Scientist: The surface our minibinder covers combines an exposed strand, the loop after it and nearby helices, with a hydrophobic middle and a charged rim. It belongs to large ribosomal subunit protein uL6 from the Patescibacteria group.

The target sequence is: MSKIGEKPISIKEGVSLLKEEKSLVVKGPKGDLIIPVPEGIEISFNENTVNVKRLSETKKVKALHGTLARLIANAIKGTTEGFNKTLEVVGTGYRAQMEGNTLVLALGYSHPVRFETPEGVKIEVKENKITVSGTNKEAVGRVADKIKKFRKPDPYKGKGIRYLGEKLRLKPGKAAGKTGAAAGGK

The 67-residue starting binder is: DEYDEEIAALRAFIASLEAMIRRVRAEGGDSPEARRRLRSLREFLFIMKRRLRRVQRRKAEAARRHQ

Predicted complex (target, then binder):
């Protein structure tokens, strides 16, 4: 069995890992995650690192090795720092609020958009900012994208939902805009 | 080929994940610990299934380029 090519993954302070028969439990201040470990891969620990080792045929197991290493690194970060995405609601009359576990959005439609908070993430609203947070990177991103899709920003006034810090290039229109050159918008 | 090996590995791991989920459901009932385990395992199952679909698409694209 070859150990060559395996990089140690740093274990952050406050994280403990528990090796189970077919999984790795990652415990941290923000919660716990369980990472399934495929056959042919073994997890070992050395002080403040974790190593992902291949035990069997390298071609089949090699395909999973890098993915597992990334998932372990994400779990360590998610259970300590967490992952978050922040969105902004922009536009006169547009607003967001939480009603219990439901995000309620006034976006100029005939009635408000209501979105129940999925399990595994937390949604908070402060002013016109919506923060989605959680221990699982992919879950946070998926929920944030779904919220943004309720009203993408228009290219003329920028009304809608955008990621915090997203720069919008507002334009009066193609014919009235920059001479012969698109300004990046449509 | 290279894609076929990755696809086989992903399918085997997905099957193992599905078996693990079934076992936790059968043994854990409605306990808070069982619910946390299932949520975590289902998220990884979703990730692995999406990766499988991506690799399958790459194989199809590569086959068209070699025609």
């Amino acid at each position: 069995m070859s150990k060559i090519g395996e990089k140690p993954i740093s274990i952050k302070e406050g994280v403990s890992l528990l090796k189970e028969e077919k999984s790795l439990v990652v415990k941290g201040p923000k919660g716990d995650l369980i990472i399934p470990v495929p056959e042919g891969i073994e997890i070992s620990f050395n002080e403040n690192t974790v190593n992902v080792k291949r035990l069997s045929e390298t071609k089949k197991v090699k395909a999973l090795h890098g993915t597992l290493a990334r998932l372990i690194a994400n779990a360590i970060k998610g259970t300590t720092e967490g992952f978050n995405k922040t969105l902004e609601v922009v536009g006169t009359g547009y607003r967001a609020q939480m009603e219990g576990n439901t995000l309620v959005l006034a976006l100029g439609y005939s009635h408000p958009v209501r979105f129940e908070t999925p399990e595994g993430v937390k949604i908070e609203v402060k002013e016109n900012k919506i923060t989605v947070s959680g221990t699982n990177k992919e879950a946070v991103g998926r929920v944030a994208d779904k919220i943004k899709k309720f009203r993408k920003p228009d290219p003329y006034k920028g009304k809608g939902i955008r990621y915090l810090g997203e720069k919008l290039r507002l334009k009066p229109g193609k014919a009235a805009g920059k001479t012969g050159a698109a300004a990046g918008g449509k | 080929d290279e894609y076929d090996e990755e696809i086989a590995a992903l399918r085997a791991f997905i099957a193992s994940l599905e078996a693990m989920i079934r076992r936790v459901r059968a043994e854990g009932g409605d306990s808070p610990e069982a619910r946390r385990r299932l949520r975590s395992l289902r998220e990884f199952l979703f990730i692995m299934k999406r990766r499988l679909r991506r690799v399958q698409r790459r194989k199809a694209e590569a086959a068209r380029r070699h025609q």

How do they meet?

Colleague: Through two binder helices. The first lays F13 against target P36, P38 and L64, and the second sets F44 among target I34, I35, P36 and L71. All the structures and binding changes here are computed, not measured.

Scientist: Would you keep or drop the binder mutant F13→Y?

Colleague: Drop it; predicted binding suffers. Phenylalanine rests on the target's nonpolar prolines and leucine, and tyrosine adds a hydroxyl that may be costly to bury there. That is an inference, since the mutant cannot be placed reliably on the target.

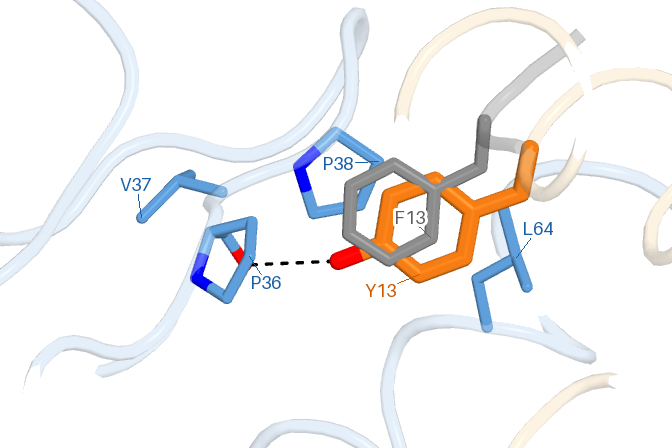
Binder F13→Y beside target P36, V37, P38 and L64, with the old side chain gray, the new one orange and target residues blue. In every panel, a dashed line is a polar contact in that particular model; some don't hold up in repeat predictions, and the text doesn't count them.

Scientist: Would adopting E43→D with M48→F improve on the starting binder?

Colleague: Yes, a predicted improvement, and both swaps carry forward. On the second helix, the shorter D43 keeps the salt bridge to target R142 while giving up contact with N136 and A139. Binder M48 touches target T67, whereas F48 also reaches L64 and L71. Elsewhere, binder F13 gains target V37 and binder A9 loses L64. The ring plausibly covers the hydrophobic surface more fully, but neither swap can take the credit alone.

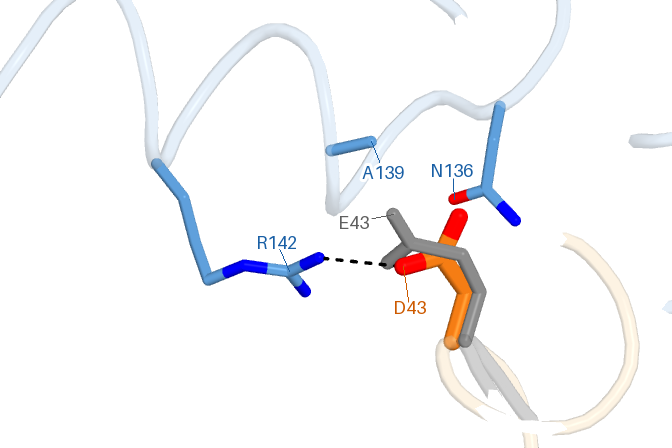
Binder E43→D with target N136, A139 and R142.

Scientist: Were the binder to carry R37→K and R51→N, how would it fare?

Colleague: Likely worse than the best design so far. K37 still lies against target I34 but lacks arginine's salt bridge to E20. Binder R51 hydrogen-bonds to target T67 and the backbone of A63, while N51 only grazes T67. The shorter side chains seem to lack the reach, and a new salt bridge from binder R50 to target E138 apparently doesn't compensate.

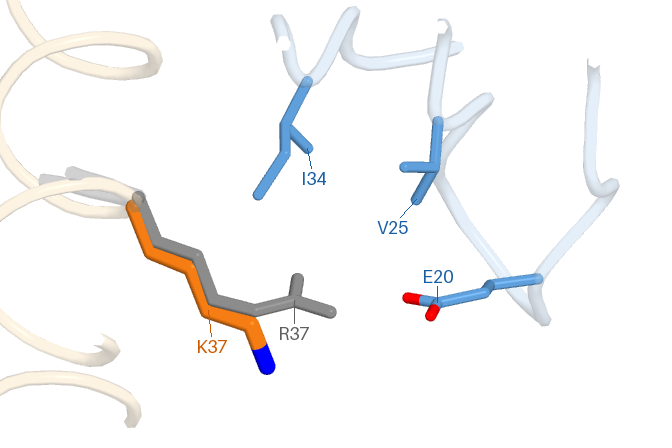
Binder R37→K with target E20, V25 and I34.

Scientist: Is E6→D together with F13→Y one to keep or drop?

Colleague: Drop it; predicted binding suffers badly. On the first helix, E6 normally touches target A63, and F13 covers P36, V37, P38 and L64. The mutant has no dependable placement, so its contacts can't tell us how much the shorter acid adds to the tyrosine's harm.

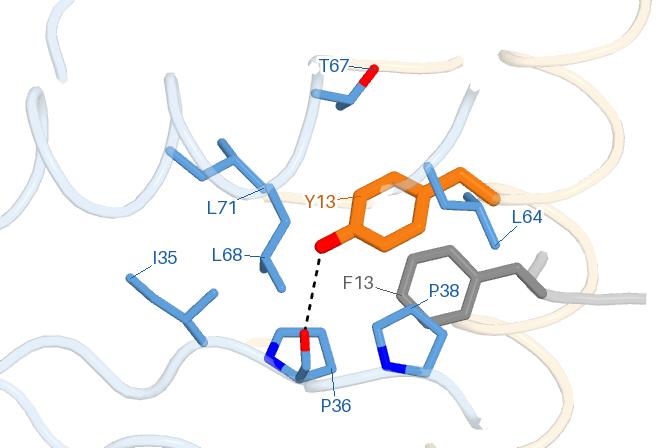
Binder F13→Y with target I35, P36, P38, L64, T67, L68 and L71.

Scientist: Would moving to A8→E and F46→W improve our hit?

Colleague: Yes, modelled binding improves, making this the best design so far. Neither alanine nor glutamate at binder position 8 holds a steady target contact in this comparison. W46 leans on target R142, as F46 does, and its larger ring may suit arginine's flat, positive group better. Still, binder E2 loses target K59 and binder F48 loses L64, so the contacts don't readily explain the gain.

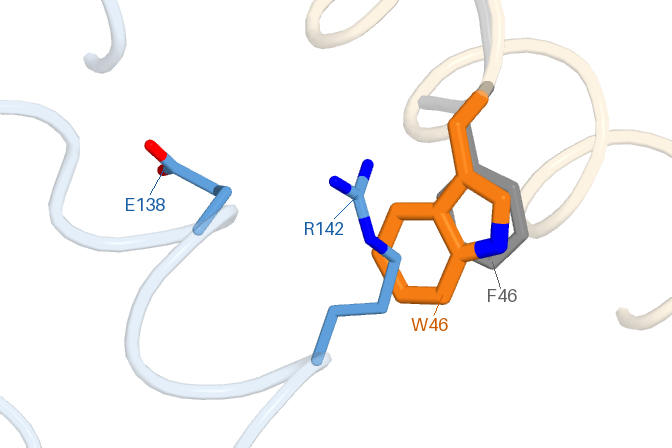
Binder F46→W with target E138 and R142.

Scientist: How would that design fare with F13→Y and R50→A?

Colleague: Likely far worse. Y13 hydrogen-bonds to the backbone of target P36 and retains P38 and L64, but loses V37. Binder R50 has no steady partner, and A50 merely brushes target R142. Binder M20 also picks up target P36. A new hydrogen bond need not repay the cost of taking a hydroxyl out of water, which may be the trouble here.

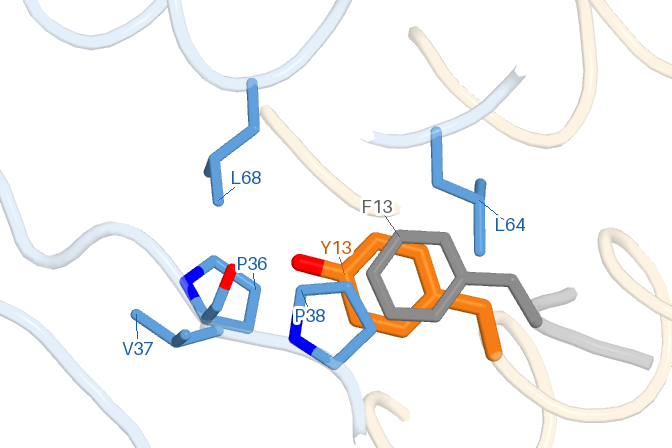
Binder F13→Y with target P36, V37, P38, L64 and L68.

Scientist: Would you keep F13→Y by itself on the best design so far?

Colleague: No, drop it; computed binding falls sharply. Where phenylalanine sits against target P36, V37, P38 and L64, the tyrosine mutant yields no trustworthy arrangement. The hydroxyl is the only difference, which suggests this patch prefers a wholly nonpolar ring.

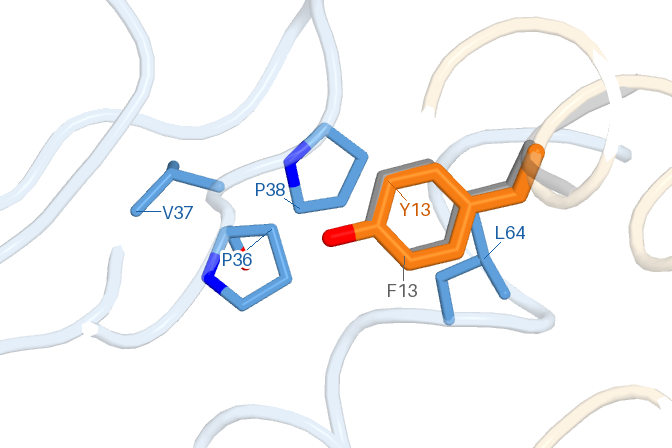
Binder F13→Y, laid onto the earlier design's pose, with target P36, V37, P38 and L64.

Scientist: Would switching to S40→A plus F44→Y be an improvement?

Colleague: No, a large predicted setback. Binder S40 touches target I34 and hydrogen-bonds to its backbone, a bond alanine's side chain cannot make. One helical turn along, F44 occupies the hydrophobic middle. The mutant's position on the target is uncertain, and this pair alone can't separate the two effects.

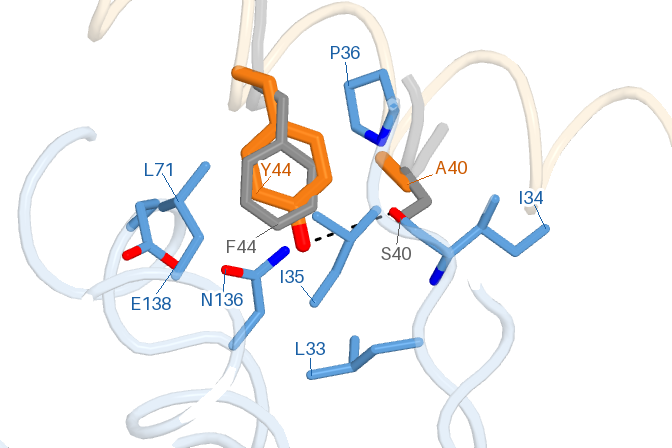
Binder F44→Y and S40→A with target L33, I34, I35, P36, L71, N136 and E138.

Scientist: Suppose the binder carries R36→P and F44→W. How does it do?

Colleague: Likely far worse. W44 hydrogen-bonds to the backbone of target I34 and touches L71 and N136, but loses phenylalanine's packing against I34, I35 and P36. The binder shifts, its F13 leaving target V37 and its L41 leaving P36. Binder R36 only skims target D32, and proline there has no steady contact. Proline may distort the second helix, the bulky tryptophan may displace it, or both.

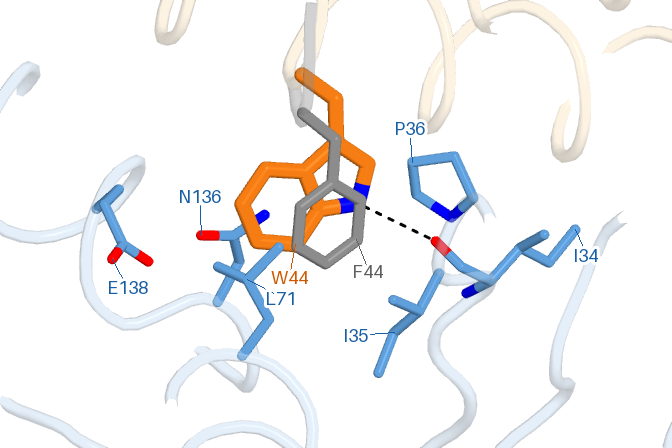
Binder F44→W with target I34, I35, P36, L71, N136 and E138.

Scientist: Keep or drop R23→E with F44→L?

Colleague: Drop it; binding is expected to suffer greatly. Binder E23 turns a like-charge encounter with target K22 into a salt bridge, which looks favorable. But L44 reaches only target P36 and L71, leaving I34 and I35, and binder F13 loses target V37. I infer that a better charge pair at the rim can't make up for thinner packing in the middle.

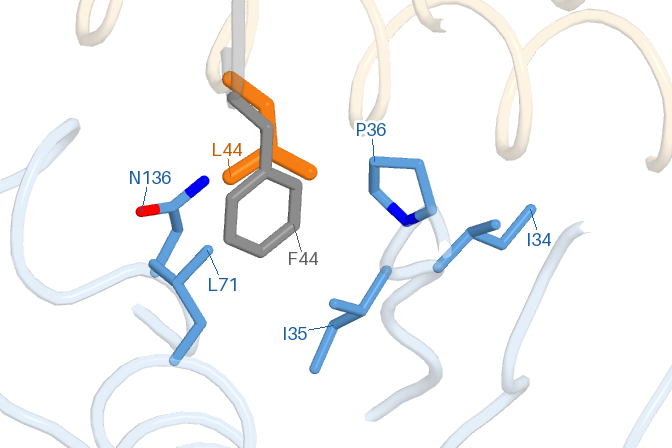
Binder F44→L with target I34, I35, P36, L71 and N136.

Scientist: Would a mutant with L17→F and F44→Y beat the best design so far?

Colleague: No, the prediction is a major setback. Binder F17 touches target P36 as leucine does, but the binder shifts, and Y44 meets target L33 instead of I34, I35, P36 and L71. Binder F13 slides from target P36 and V37 toward T67 and L68. Extra bulk at position 17 might force that move, though the pair doesn't establish it.

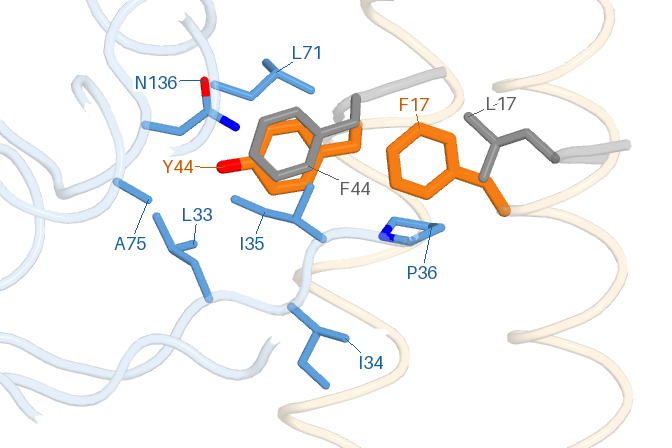
Binder F44→Y and L17→F with target L33, I34, I35, P36, L71, A75 and N136.

Scientist: Were it to carry D43→K and I47→H, what would you expect?

Colleague: Much weaker predicted binding. Binder D43 pairs with target R142, and I47 lies against target L71 and E138. Lysine would bring a positive charge toward arginine, and histidine a polar ring toward leucine. Either could hurt, but there is no reliable bound structure to show how.

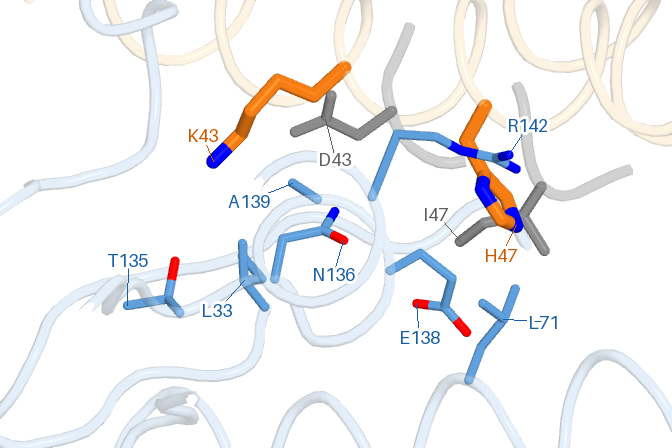
Binder D43→K and I47→H with target L33, L71, T135, N136, E138, A139 and R142.

Scientist: Would you keep L17→I combined with S40→W?

Colleague: Drop it; modelled binding is far worse. Binder I17 still touches target P36. W40 spreads over target D32, L33 and I34 but forfeits serine's backbone hydrogen bond, and binder L41 loses target P36. The design falls behind even though binder M20 gains P36 and binder R23 forms a salt bridge with target E21. Both mutants lacking serine fare badly, hinting that its bond matters, although each carries another swap.

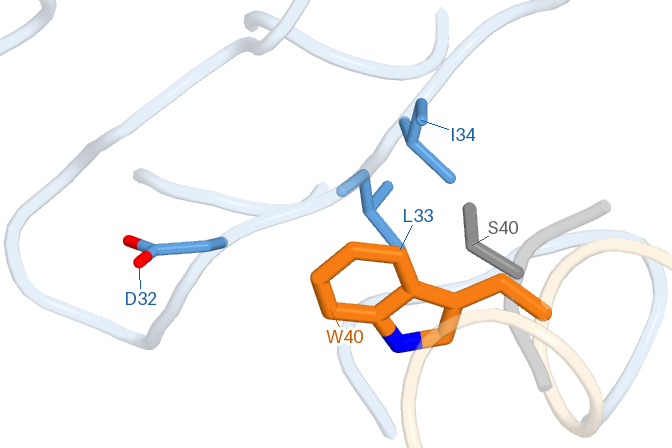
Binder S40→W with target D32, L33 and I34.

Scientist: Would taking F13→Y with R39→A improve the hit?

Colleague: No, a large computed setback. Y13 again bonds to the backbone of target P36 and loses V37. A39 still touches target E119 but cannot form arginine's salt bridge, and binder S40 loses its packing against target I34. Tyrosine alone is already damaging, so the cost of losing the bridge is unclear.

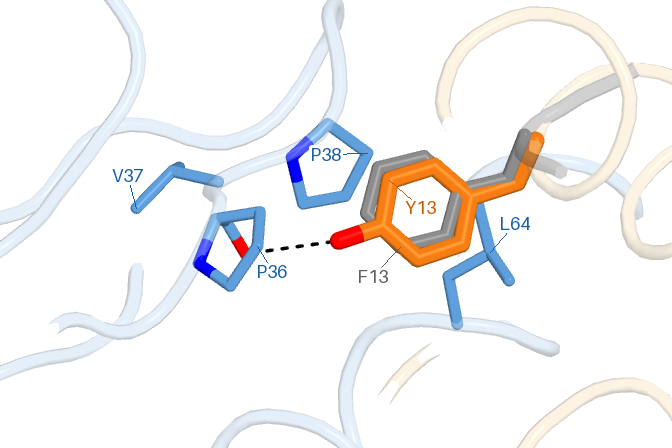
Binder F13→Y with target P36, V37, P38 and L64.

Scientist: How would the binder fare with just F44→Y?

Colleague: Likely far better than the best design so far, so the swap stays. Y44 keeps phenylalanine's contacts with target I34, I35, P36 and L71, and binder L41 gains I34. Tyrosine seems to preserve a fit that leucine and tryptophan lose, but these contacts don't explain so large a gain. The result also suggests that the earlier Y44 mutants suffer from S40→A and L17→F, either directly or in combination with the tyrosine.

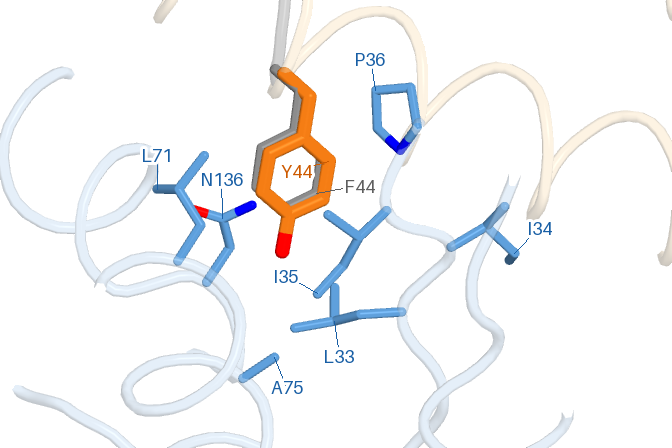
Binder F44→Y with target L33, I34, I35, P36, L71, A75 and N136.

Scientist: Which design comes out best overall?

Colleague: The one carrying A8→E, E43→D, F44→Y, F46→W and M48→F, which is predicted to bind far better than the start. Its interface is modelled with confidence, and in it binder E8 forms a salt bridge with target K60 while binder F48 touches target L64 again.

Its sequence is: DEYDEEIEALRAFIASLEAMIRRVRAEGGDSPEARRRLRSLRDYLWIFKRRLRRVQRRKAEAARRHQ

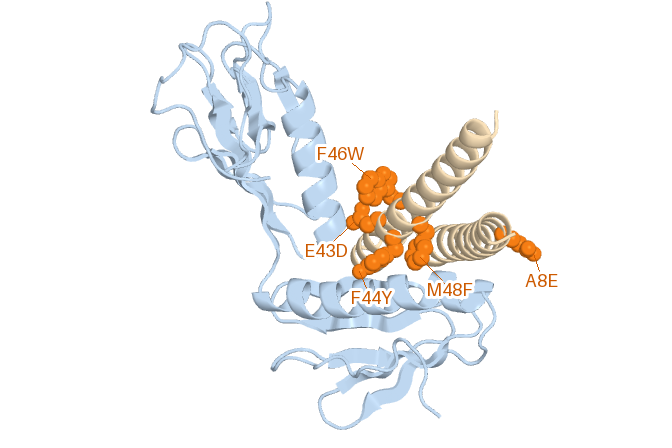
The whole final complex, with the target pale blue, the binder pale orange and side chains that differ from the start as orange spheres.

Scientist: So what does this target want from a binder?

Colleague: The predictions favor well-fitted aromatic rings over target I34 to P38, L64 and L71. The clearest preferences are phenylalanine at binder position 13 and tyrosine at 44, so the same added hydroxyl hurts at one site and helps at the other. Binder L17, L41, I47 and F48 complete the hydrophobic cover.

Around it, on the weaker evidence of paired swaps, they favor binder S40 bonding to the target's backbone, D43 and W46 meeting target R142, and arginines at 37, 39 and 51 reaching target E20, E119 and T67. They argue against tyrosine at binder position 13 and, more tentatively, leucine or tryptophan at 44, extra bulk at 17 or 40, proline at 36, lysine at 43 and histidine at 47.